# Substitutions in a minibinder against a bacterial cupin domain

The starting design was an 86-residue helical minibinder directed at a bacterial (S)-ureidoglycine aminohydrolase cupin domain-containing protein. Nothing was tested at the bench, so all structures and effects on binding described here are computational predictions.

Target sequence: MQTMLLDSIPPYRAEDLLSGTGENWLKILHQGEILVAIYESKPALVNIQNPFPFDEFVTVLEGQVTLTHINGQAQTYKKGDSFLVPKGFLGTWDMPEIYREMIVVKSEAFYETEG

Starting binder sequence: SLSEEELEEVKRVFGLTDRELDALVEARRNPRGRRFVDAFLRAYLRLPNGDLQEAARVAADRNSKSPSFRRLIAGYLIQAIKEARQ

Co-folded model of the target and the binder:
């Protein structure tokens, strides 16, 4: 995979950021029936206090992430792993090193969801 | 929604190239993404230095409380502008 130029986006808000600078990047690769993007974050611990508004399918491209649901269950995903973050997810995303993922969502969800 | 007059004012005040204006107009023509573009442009008009990052942040905040959604909205908006710059 060749290096891809990602666009710097606003950092996570201080209220959602438990550690790290919150610096992150995104590049949308495709917008059709699905939206496909590459996302990268510097090391961070993010608290998702407002739920994922729609399903996200994720493939880890670099580094690793531990998702800890508010119910206490935790899962760690590493380079090459795929997982689904369901609509409604609340909890933490712990990215102890530079983290990169590919994201797939329904384009209708991206464009039509309010909130 | 923003008028054509407001779009021309954004170009004039903040020095957008013709290519950058074309990208915003094209993104705005997609009715599905228009609310994101409109929120971005209104924020951009109020900012003293044409801060793309802050305008994208404000637009994302206006459209979602979810950090996961905000990053997608911000990326969508910033990419539209940067693609117009070459």
């Amino acid at each position: 995979m060749q290096t891809m130029l990602l666009d710097s986006i606003p950092p996570y808000r201080a209220e959602d950021l438990l550690s790290g600078t919150g610096e992150n990047w995104l590049k949308i690769l495709h917008q059709g029936e699905i939206l496909v993007a590459i996302y990268e974050s510097k090391p961070a611990l993010v608290n998702i206090q407002n739920p994922f508004p729609f399903d996200e399918f994720v493939t880890v491209l670099e580094g690793q992430v531990t998702l800890t649901h508010i119910n206490g269950q935790a899962q760690t995903y590493k380079k090459g792993d795929s997982f689904l973050v369901p609509k409604g997810f609340l909890g933490t995303w712990d990215m102890p090193e530079i983290y990169r993922e590919m994201i797939v969502v329904k384009s209708e969800a991206f464009y039509e969801t309010e909130g | 929604s923003l008028s054509e007059e407001e779009l021309e004012e954004v170009k004039r005040v903040f020095g957008l190239t013709d290519r950058e204006l074309d990208a915003l107009v094209e993104a705005r023509r997609n009715p599905r993404g228009r609310r994101f573009v409109d929120a971005f442009l209104r924020a951009y008009l109020r900012l003293p230095n044409g801060d793309l990052q802050e305008a994208a942040r404000v637009a994302a905040d206006r459209n979602s409380k979810s950090p996961s959604f905000r990053r997608l909205i911000a990326g969508y908006l910033i990419q539209a502008i940067k693609e117009a710059r070459q």

Helix 5 of the binder formed most of the interface. Its F69, L72 and Y76 lay on a largely hydrophobic target surface that included L26, I28, P53, F54, F110 and Y111, while its R70, R71 and E83 formed salt bridges. The preceding loop ran along target N50 to P53. On the flanks, helix 3 met target F110 and Y111, and helix 4 met target S8 to R13.

Each variant was built on the best design so far, the current lead, and compared with it.

## S68->A, R70->E and L72->H

Combining S68->A, R70->E and L72->H in helix 5 lowered predicted affinity sharply. No reliable pose emerged, so only the original contacts offered clues. S68 had touched target F52, R70 had paired with target D16, and L72 had rested on target L26, F54 and F110. Glutamate could have repelled D16, and polar histidine may have suited the hydrophobic patch poorly, but their effects were not separated. The starting design remained the current lead.

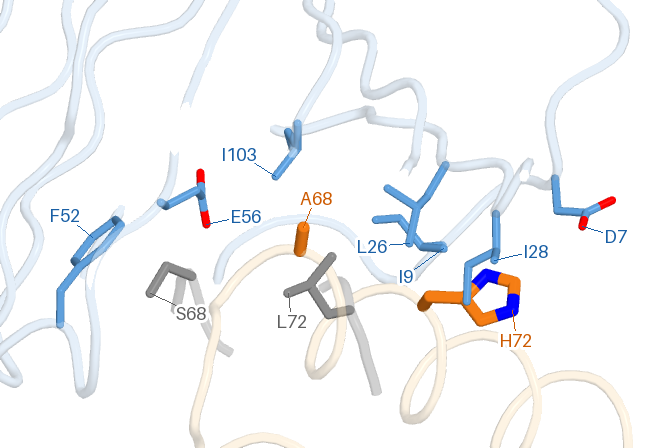
L72->H and S68->A near target L26, I28 and F52, with old side chains gray, new ones orange and target residues blue. The close-ups each come from a single predicted structure, whose polar contacts are dashed; some don't hold up in repeat predictions, and the text doesn't count them.

## S66->L

The loop substitution S66->L was predicted to weaken binding greatly and was discarded. Serine had hydrogen-bonded to the backbone of target P51 and packed against P53. With leucine, the binder could not be placed with confidence, perhaps because the longer side chain crowded this closely fitted loop.

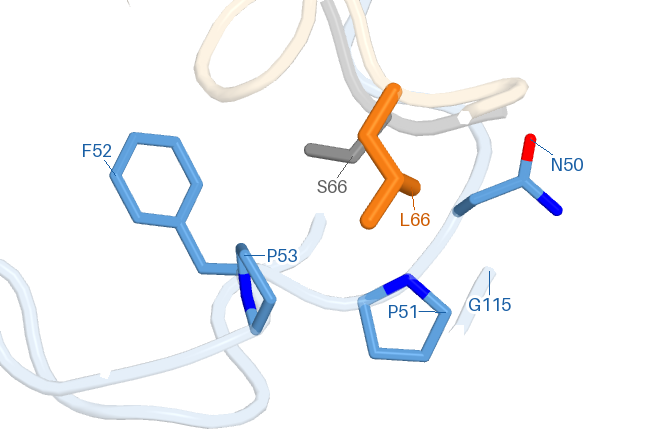
S66->L beside target N50, P51, F52 and P53.

## F69->K

Predicted affinity rose with F69->K in helix 5. Phenylalanine had packed against target P53, F54, F110 and T113. Lysine kept the packing on P53, F54 and F110, hydrogen-bonded to the backbone of A109, F110 and E112, and formed a salt bridge with E114. Its aliphatic stem apparently replaced the ring, while its charged tip reached backbone carbonyls at the end of a target helix, a favorable setting for a cation. Binder S64 and K65 also gained hydrogen bonds to E114, although S66 lost its bond to P51. This variant became the current lead.

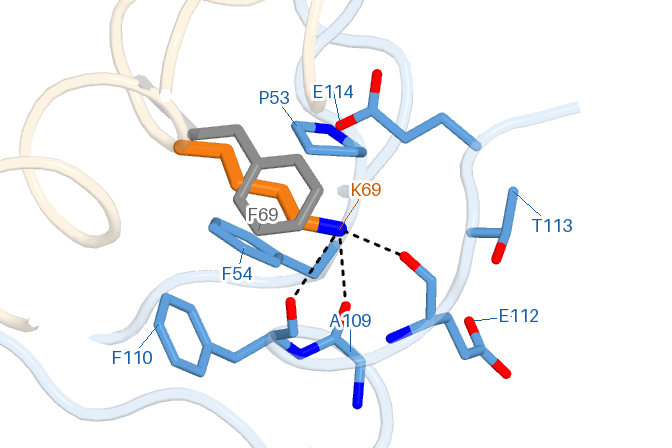
F69->K among target P53, F54, A109, F110, E112 and E114.

## R32->S, Q53->W and I73->K

A large fall in predicted affinity followed R32->S, Q53->W and I73->K, and none was kept. In helix 3, S32 exchanged packing on target Y111 for a backbone hydrogen bond. In helix 4, W53 extended its packing to target P11, and in helix 5, K73 added a bond to the backbone of target F110. However, binder R35 lost its hold on Y111 and T113, and binder F36 left F110. Loosening helix 3 may have outweighed the new contacts.

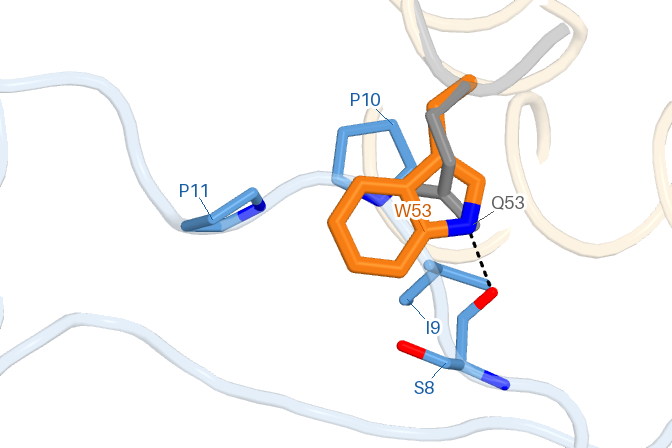
Q53->W beside target S8, I9, P10 and P11.

## N30->S, G75->Q and K82->E

Together, N30->S, G75->Q and K82->E were predicted to weaken binding, so the current lead stood. Loop residue 30 lost its marginal contact with target Y111. In helix 5, Q75 reached target D7, L26, K27 and I28, but its neighbors Y76, I78 and Q79 lost packing on the same surface, suggesting that it displaced them. Reversing the charge at binder position 82 also removed a salt bridge to D7.

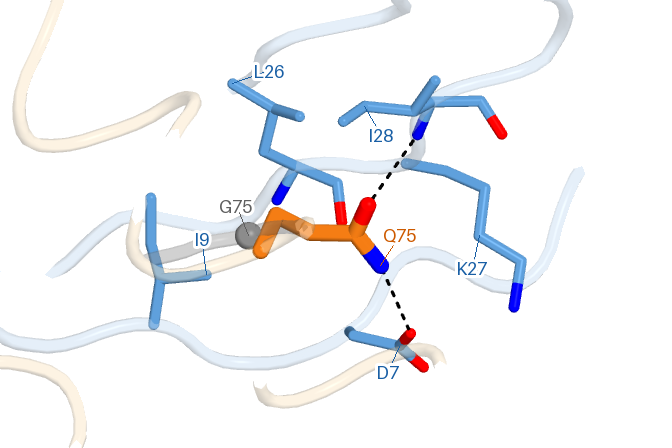
G75->Q near target D7, I9, L26, K27 and I28.

## K65->S

K65->S left predicted affinity essentially unchanged and was not adopted. Serine retained this loop position's packing on target N50 and its main-chain hydrogen bond to target E114, losing only the bond to N50. The lysine's charge therefore seemed dispensable.

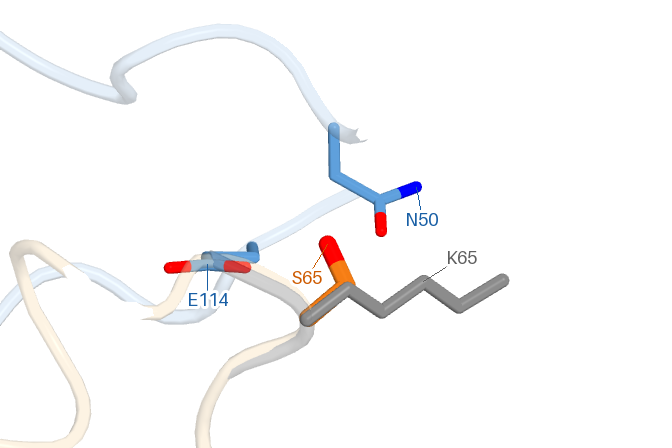
K65->S with target N50 and E114.

## P67->S

Predicted affinity also held steady with P67->S, at the start of helix 5. Proline had packed against target Y12, D16 and I48, whereas serine only grazed the latter two. Binder R71 traded its salt bridges with target E56 and E101 for packing on I9 and Y12, which may have compensated. The current lead kept its proline.

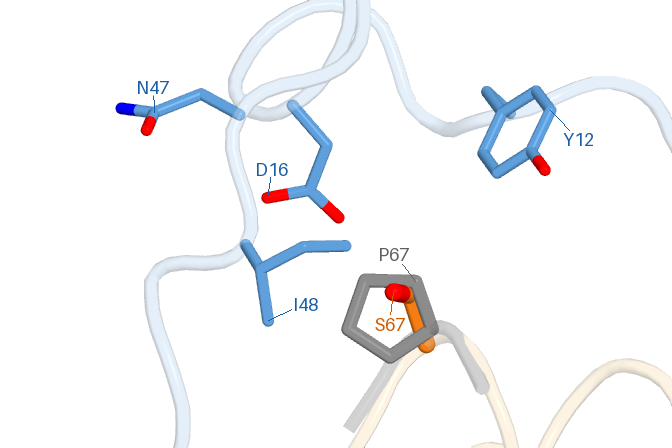
P67->S near target Y12, D16 and I48.

## R57->W, S66->V and I78->L

The combination of R57->W, S66->V and I78->L made little difference to predicted binding and was set aside. W57 in helix 4 gained packing on target R13 but lost a hydrogen bond to the P11 backbone. V66 spread onto target N50 and F52, while L78 in helix 5 kept target I9 and lost D7. Gains and losses may have cancelled. Position 66 evidently accommodated valine in this setting, although the longer leucine had fared badly.

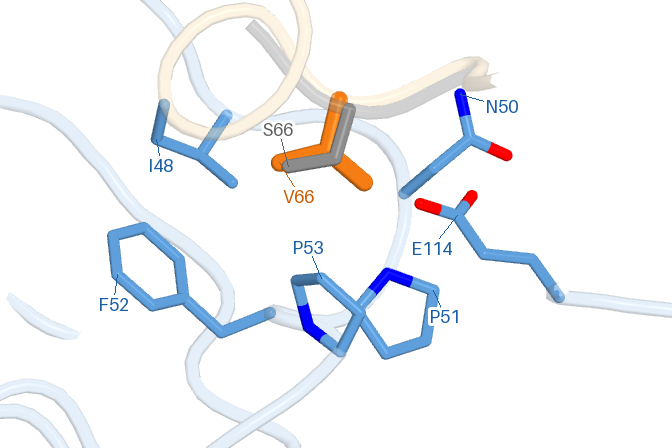
S66->V beside target N50, F52 and P53.

## R57->Q

R57->Q was predicted neither to strengthen nor to weaken binding appreciably, and it was not retained. Glutamine preserved the packing on target P10 and the hydrogen bond to the P11 backbone, and also touched R13. This helix 4 position did not appear to need a charge.

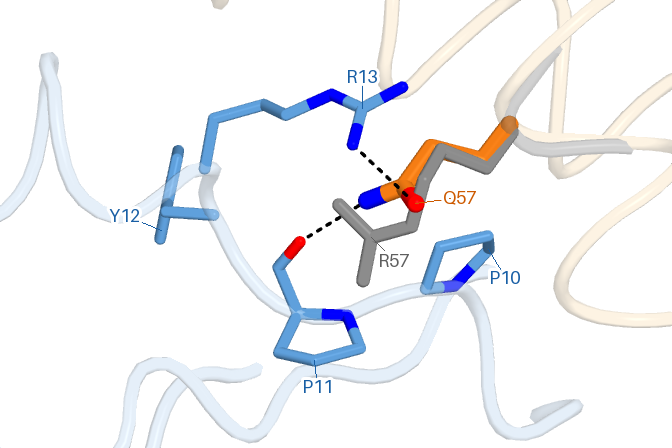
R57->Q alongside target P10, P11 and R13.

## R35->K, F36->E and A74->V

With R35->K, F36->E and A74->V, predicted affinity fell steeply, and the variant was dropped. It gave no dependable pose. In helix 3, R35 had hydrogen-bonded to target Y111 and T113, and F36 had packed against target F110 and Y111. A74 in helix 5 had touched target P10. Placing a carboxylate against aromatic rings was a plausible cause, although the other substitutions could have contributed.

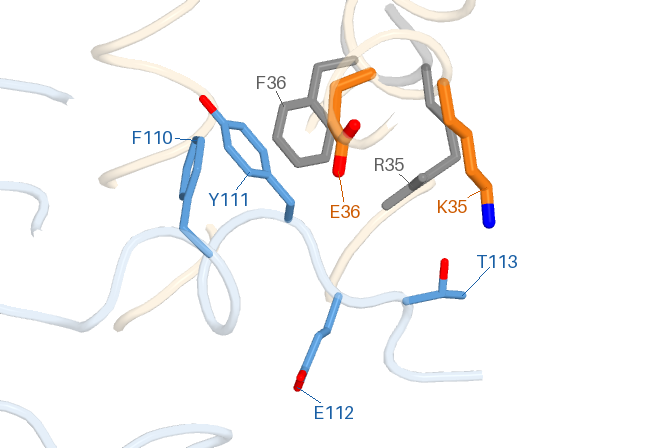
R35->K and F36->E near target F110, Y111 and T113.

## L24->F, K65->P and S66->A

L24->F, K65->P and S66->A were jointly predicted to strengthen binding, and all were carried forward in the new current lead. Position 24, in helix 2, had no stable target contact before or after. P65 kept its packing and main-chain hydrogen bond with target N50 but lost the bond to E114, and A66 stayed against target P53. Elsewhere, binder N30 gained a hydrogen bond to target Y111, K69 packed against target E114, and P67 left target D16. Proline may have stiffened the loop in a useful shape, but no single substitution could be credited.

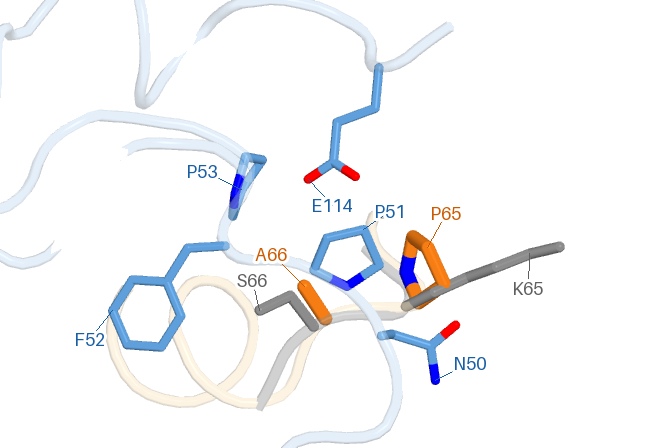
S66->A and K65->P beside target N50, P53 and E114.

## L52->V, E54->N and P67->S

Predicted affinity dropped markedly with L52->V, E54->N and P67->S, which were rejected. Binder positions 52 and 54, in helix 4, made no lasting target contact in either form. S67 lost its packing on target Y12, the pose shifted, and binder N30 and R35 lost their hydrogen bonds to target Y111. Since P67->S alone had been neutral earlier, the cause may have been a less stable helix 4 or the altered loop next to position 67.

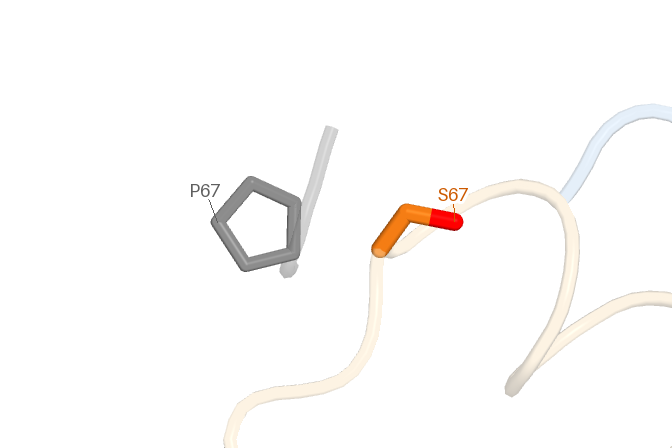
P67->S, with the old binder laid onto the new pose and no target residue close enough to draw.

## Q53->S, R70->Q and R71->T

The variant carrying Q53->S, R70->Q and R71->T was predicted to bind far more weakly than the current lead and went no further. S53 scarcely reached target S8, where glutamine had bonded to the backbone. Q70 lost the salt bridge to target D16, and T71 lost those to target E56 and E101, although it packed against I9 and Y39. Binder N30 and Y76 also let go of target Y111. Leaving these acidic residues without partners was probably costly, though the R71 bridges had been lost earlier without penalty.

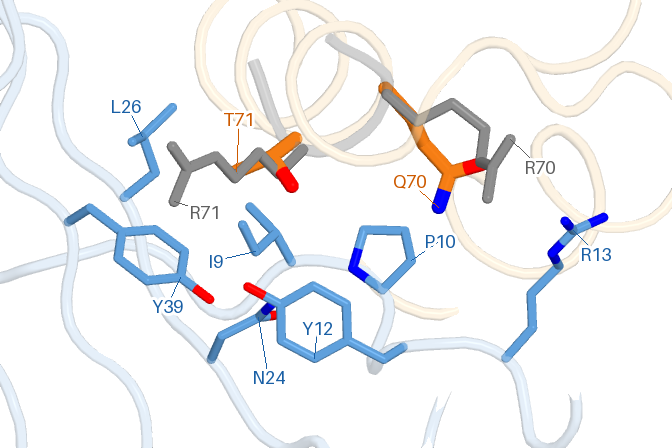
R71->T and R70->Q near target I9, R13 and Y39.

## Y76->L

On its own, Y76->L caused a large fall in predicted affinity. The helix 5 tyrosine had spanned target I28, Q31, F110 and Y111, whereas leucine reached only F110. Binder K69 also lost contacts with target A109 and E114. Hydrophobicity seemed insufficient without the breadth of a ring, and tyrosine was retained.

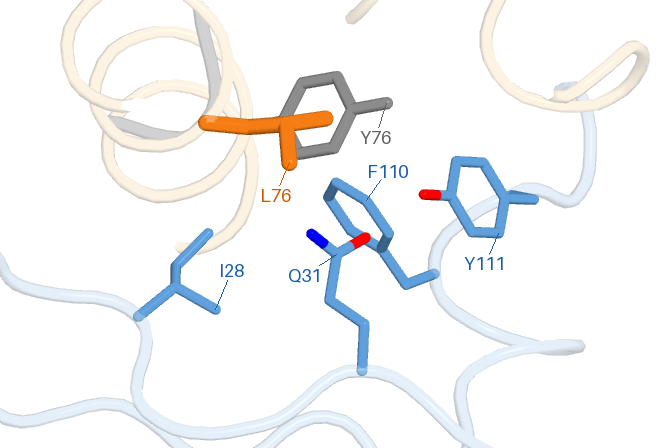
Y76->L among target I28, Q31, F110 and Y111.

## N30->Y, Q53->W and P65->S

N30->Y, Q53->W and P65->S lowered predicted affinity and were not kept. Y30 lost the hydrogen bond to target Y111, and S65 exchanged a main-chain bond to target N50 for one to E114. W53 covered target S8 to P11, but its broader packing again came without an overall gain. The lost Y111 bond or a more flexible loop could have been responsible.

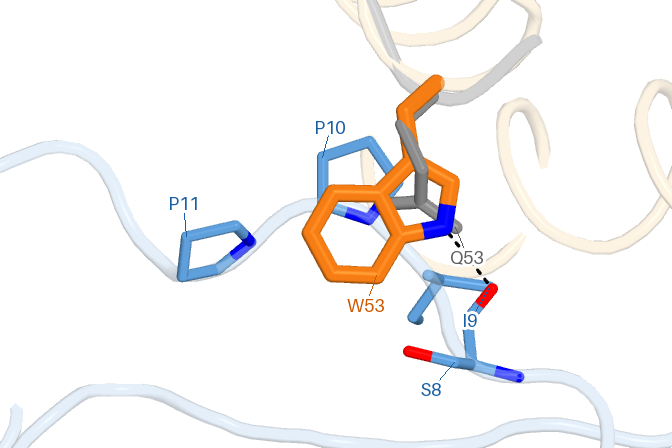
Q53->W against target S8, I9, P10 and P11.

## Y76->F

Y76->F was predicted to weaken binding, though less severely than leucine had, and the current lead stood. The ring still packed against target I28, Q31 and F110, but target Y111 lost both its contact with this position and its hydrogen bond to binder N30. The tyrosine hydroxyl apparently helped to hold that edge of the interface together.

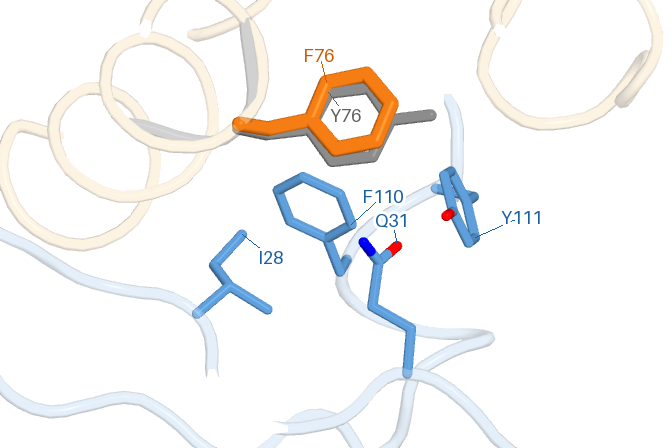
Y76->F with target I28, Q31, F110 and Y111.

## R32->E, Q53->M and E83->R

Predicted affinity fell with R32->E, Q53->M and E83->R, none of which was adopted. E32 still packed against target Y111. M53 lay along target S8 to P10 but lacked glutamine's hydrogen bond to the S8 backbone, and R83 in helix 5 lost the salt bridge to target K27. Either lost polar contact might have explained the decline.

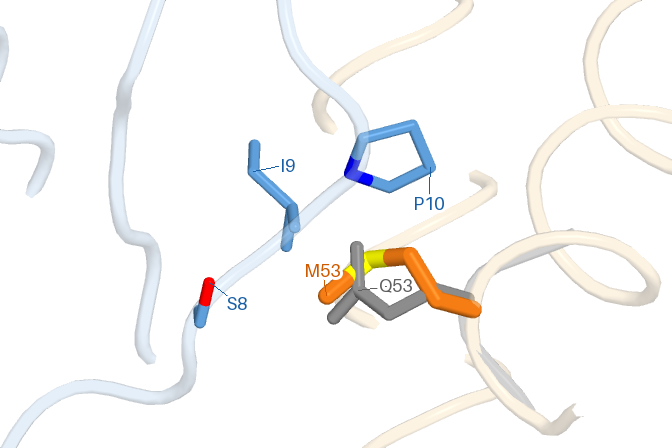
Q53->M beside target S8, I9 and P10.

## What the target wants from a binder

The best design carried L24->F, K65->P, S66->A and F69->K. It had a confidently modelled interface and was predicted to bind far more strongly than the starting design.

Final binder sequence: SLSEEELEEVKRVFGLTDRELDAFVEARRNPRGRRFVDAFLRAYLRLPNGDLQEAARVAADRNSPAPSKRRLIAGYLIQAIKEARQ

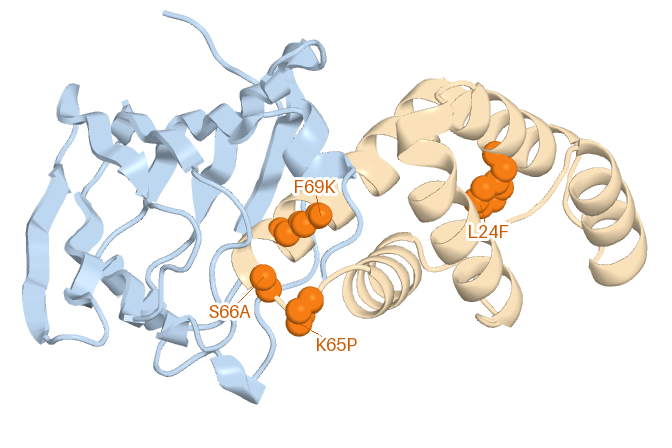
The final complex, with the target pale blue, the binder pale orange and the substituted side chains as orange spheres.

The predictions favored an interface centered on helix 5, with the clearest evidence at two binder positions. Lysine at 69 combined packing on target P53, F54 and F110 with polar contacts from A109 to E114. Tyrosine at 76 bridged target I28, Q31, F110 and Y111 better than phenylalanine or leucine. In the loop, the predictions favored a compact residue at 66, with proline at 65 in the best combination, while positions 57 and 65 tolerated losing their charge.

Evidence from combined substitutions was less direct. It favored hydrophobic side chains at binder positions 36 and 72, and hydrogen bonds from binder N30 and R35 to target Y111 and from binder Q53 to target S8. It also favored keeping binder R70, R71, K82 and E83 opposite complementary charges. The changes to avoid were leucine at 66, any trimming of Y76 and, more tentatively, charge reversals at salt bridges or added contacts that loosened the hold on target F110 and Y111.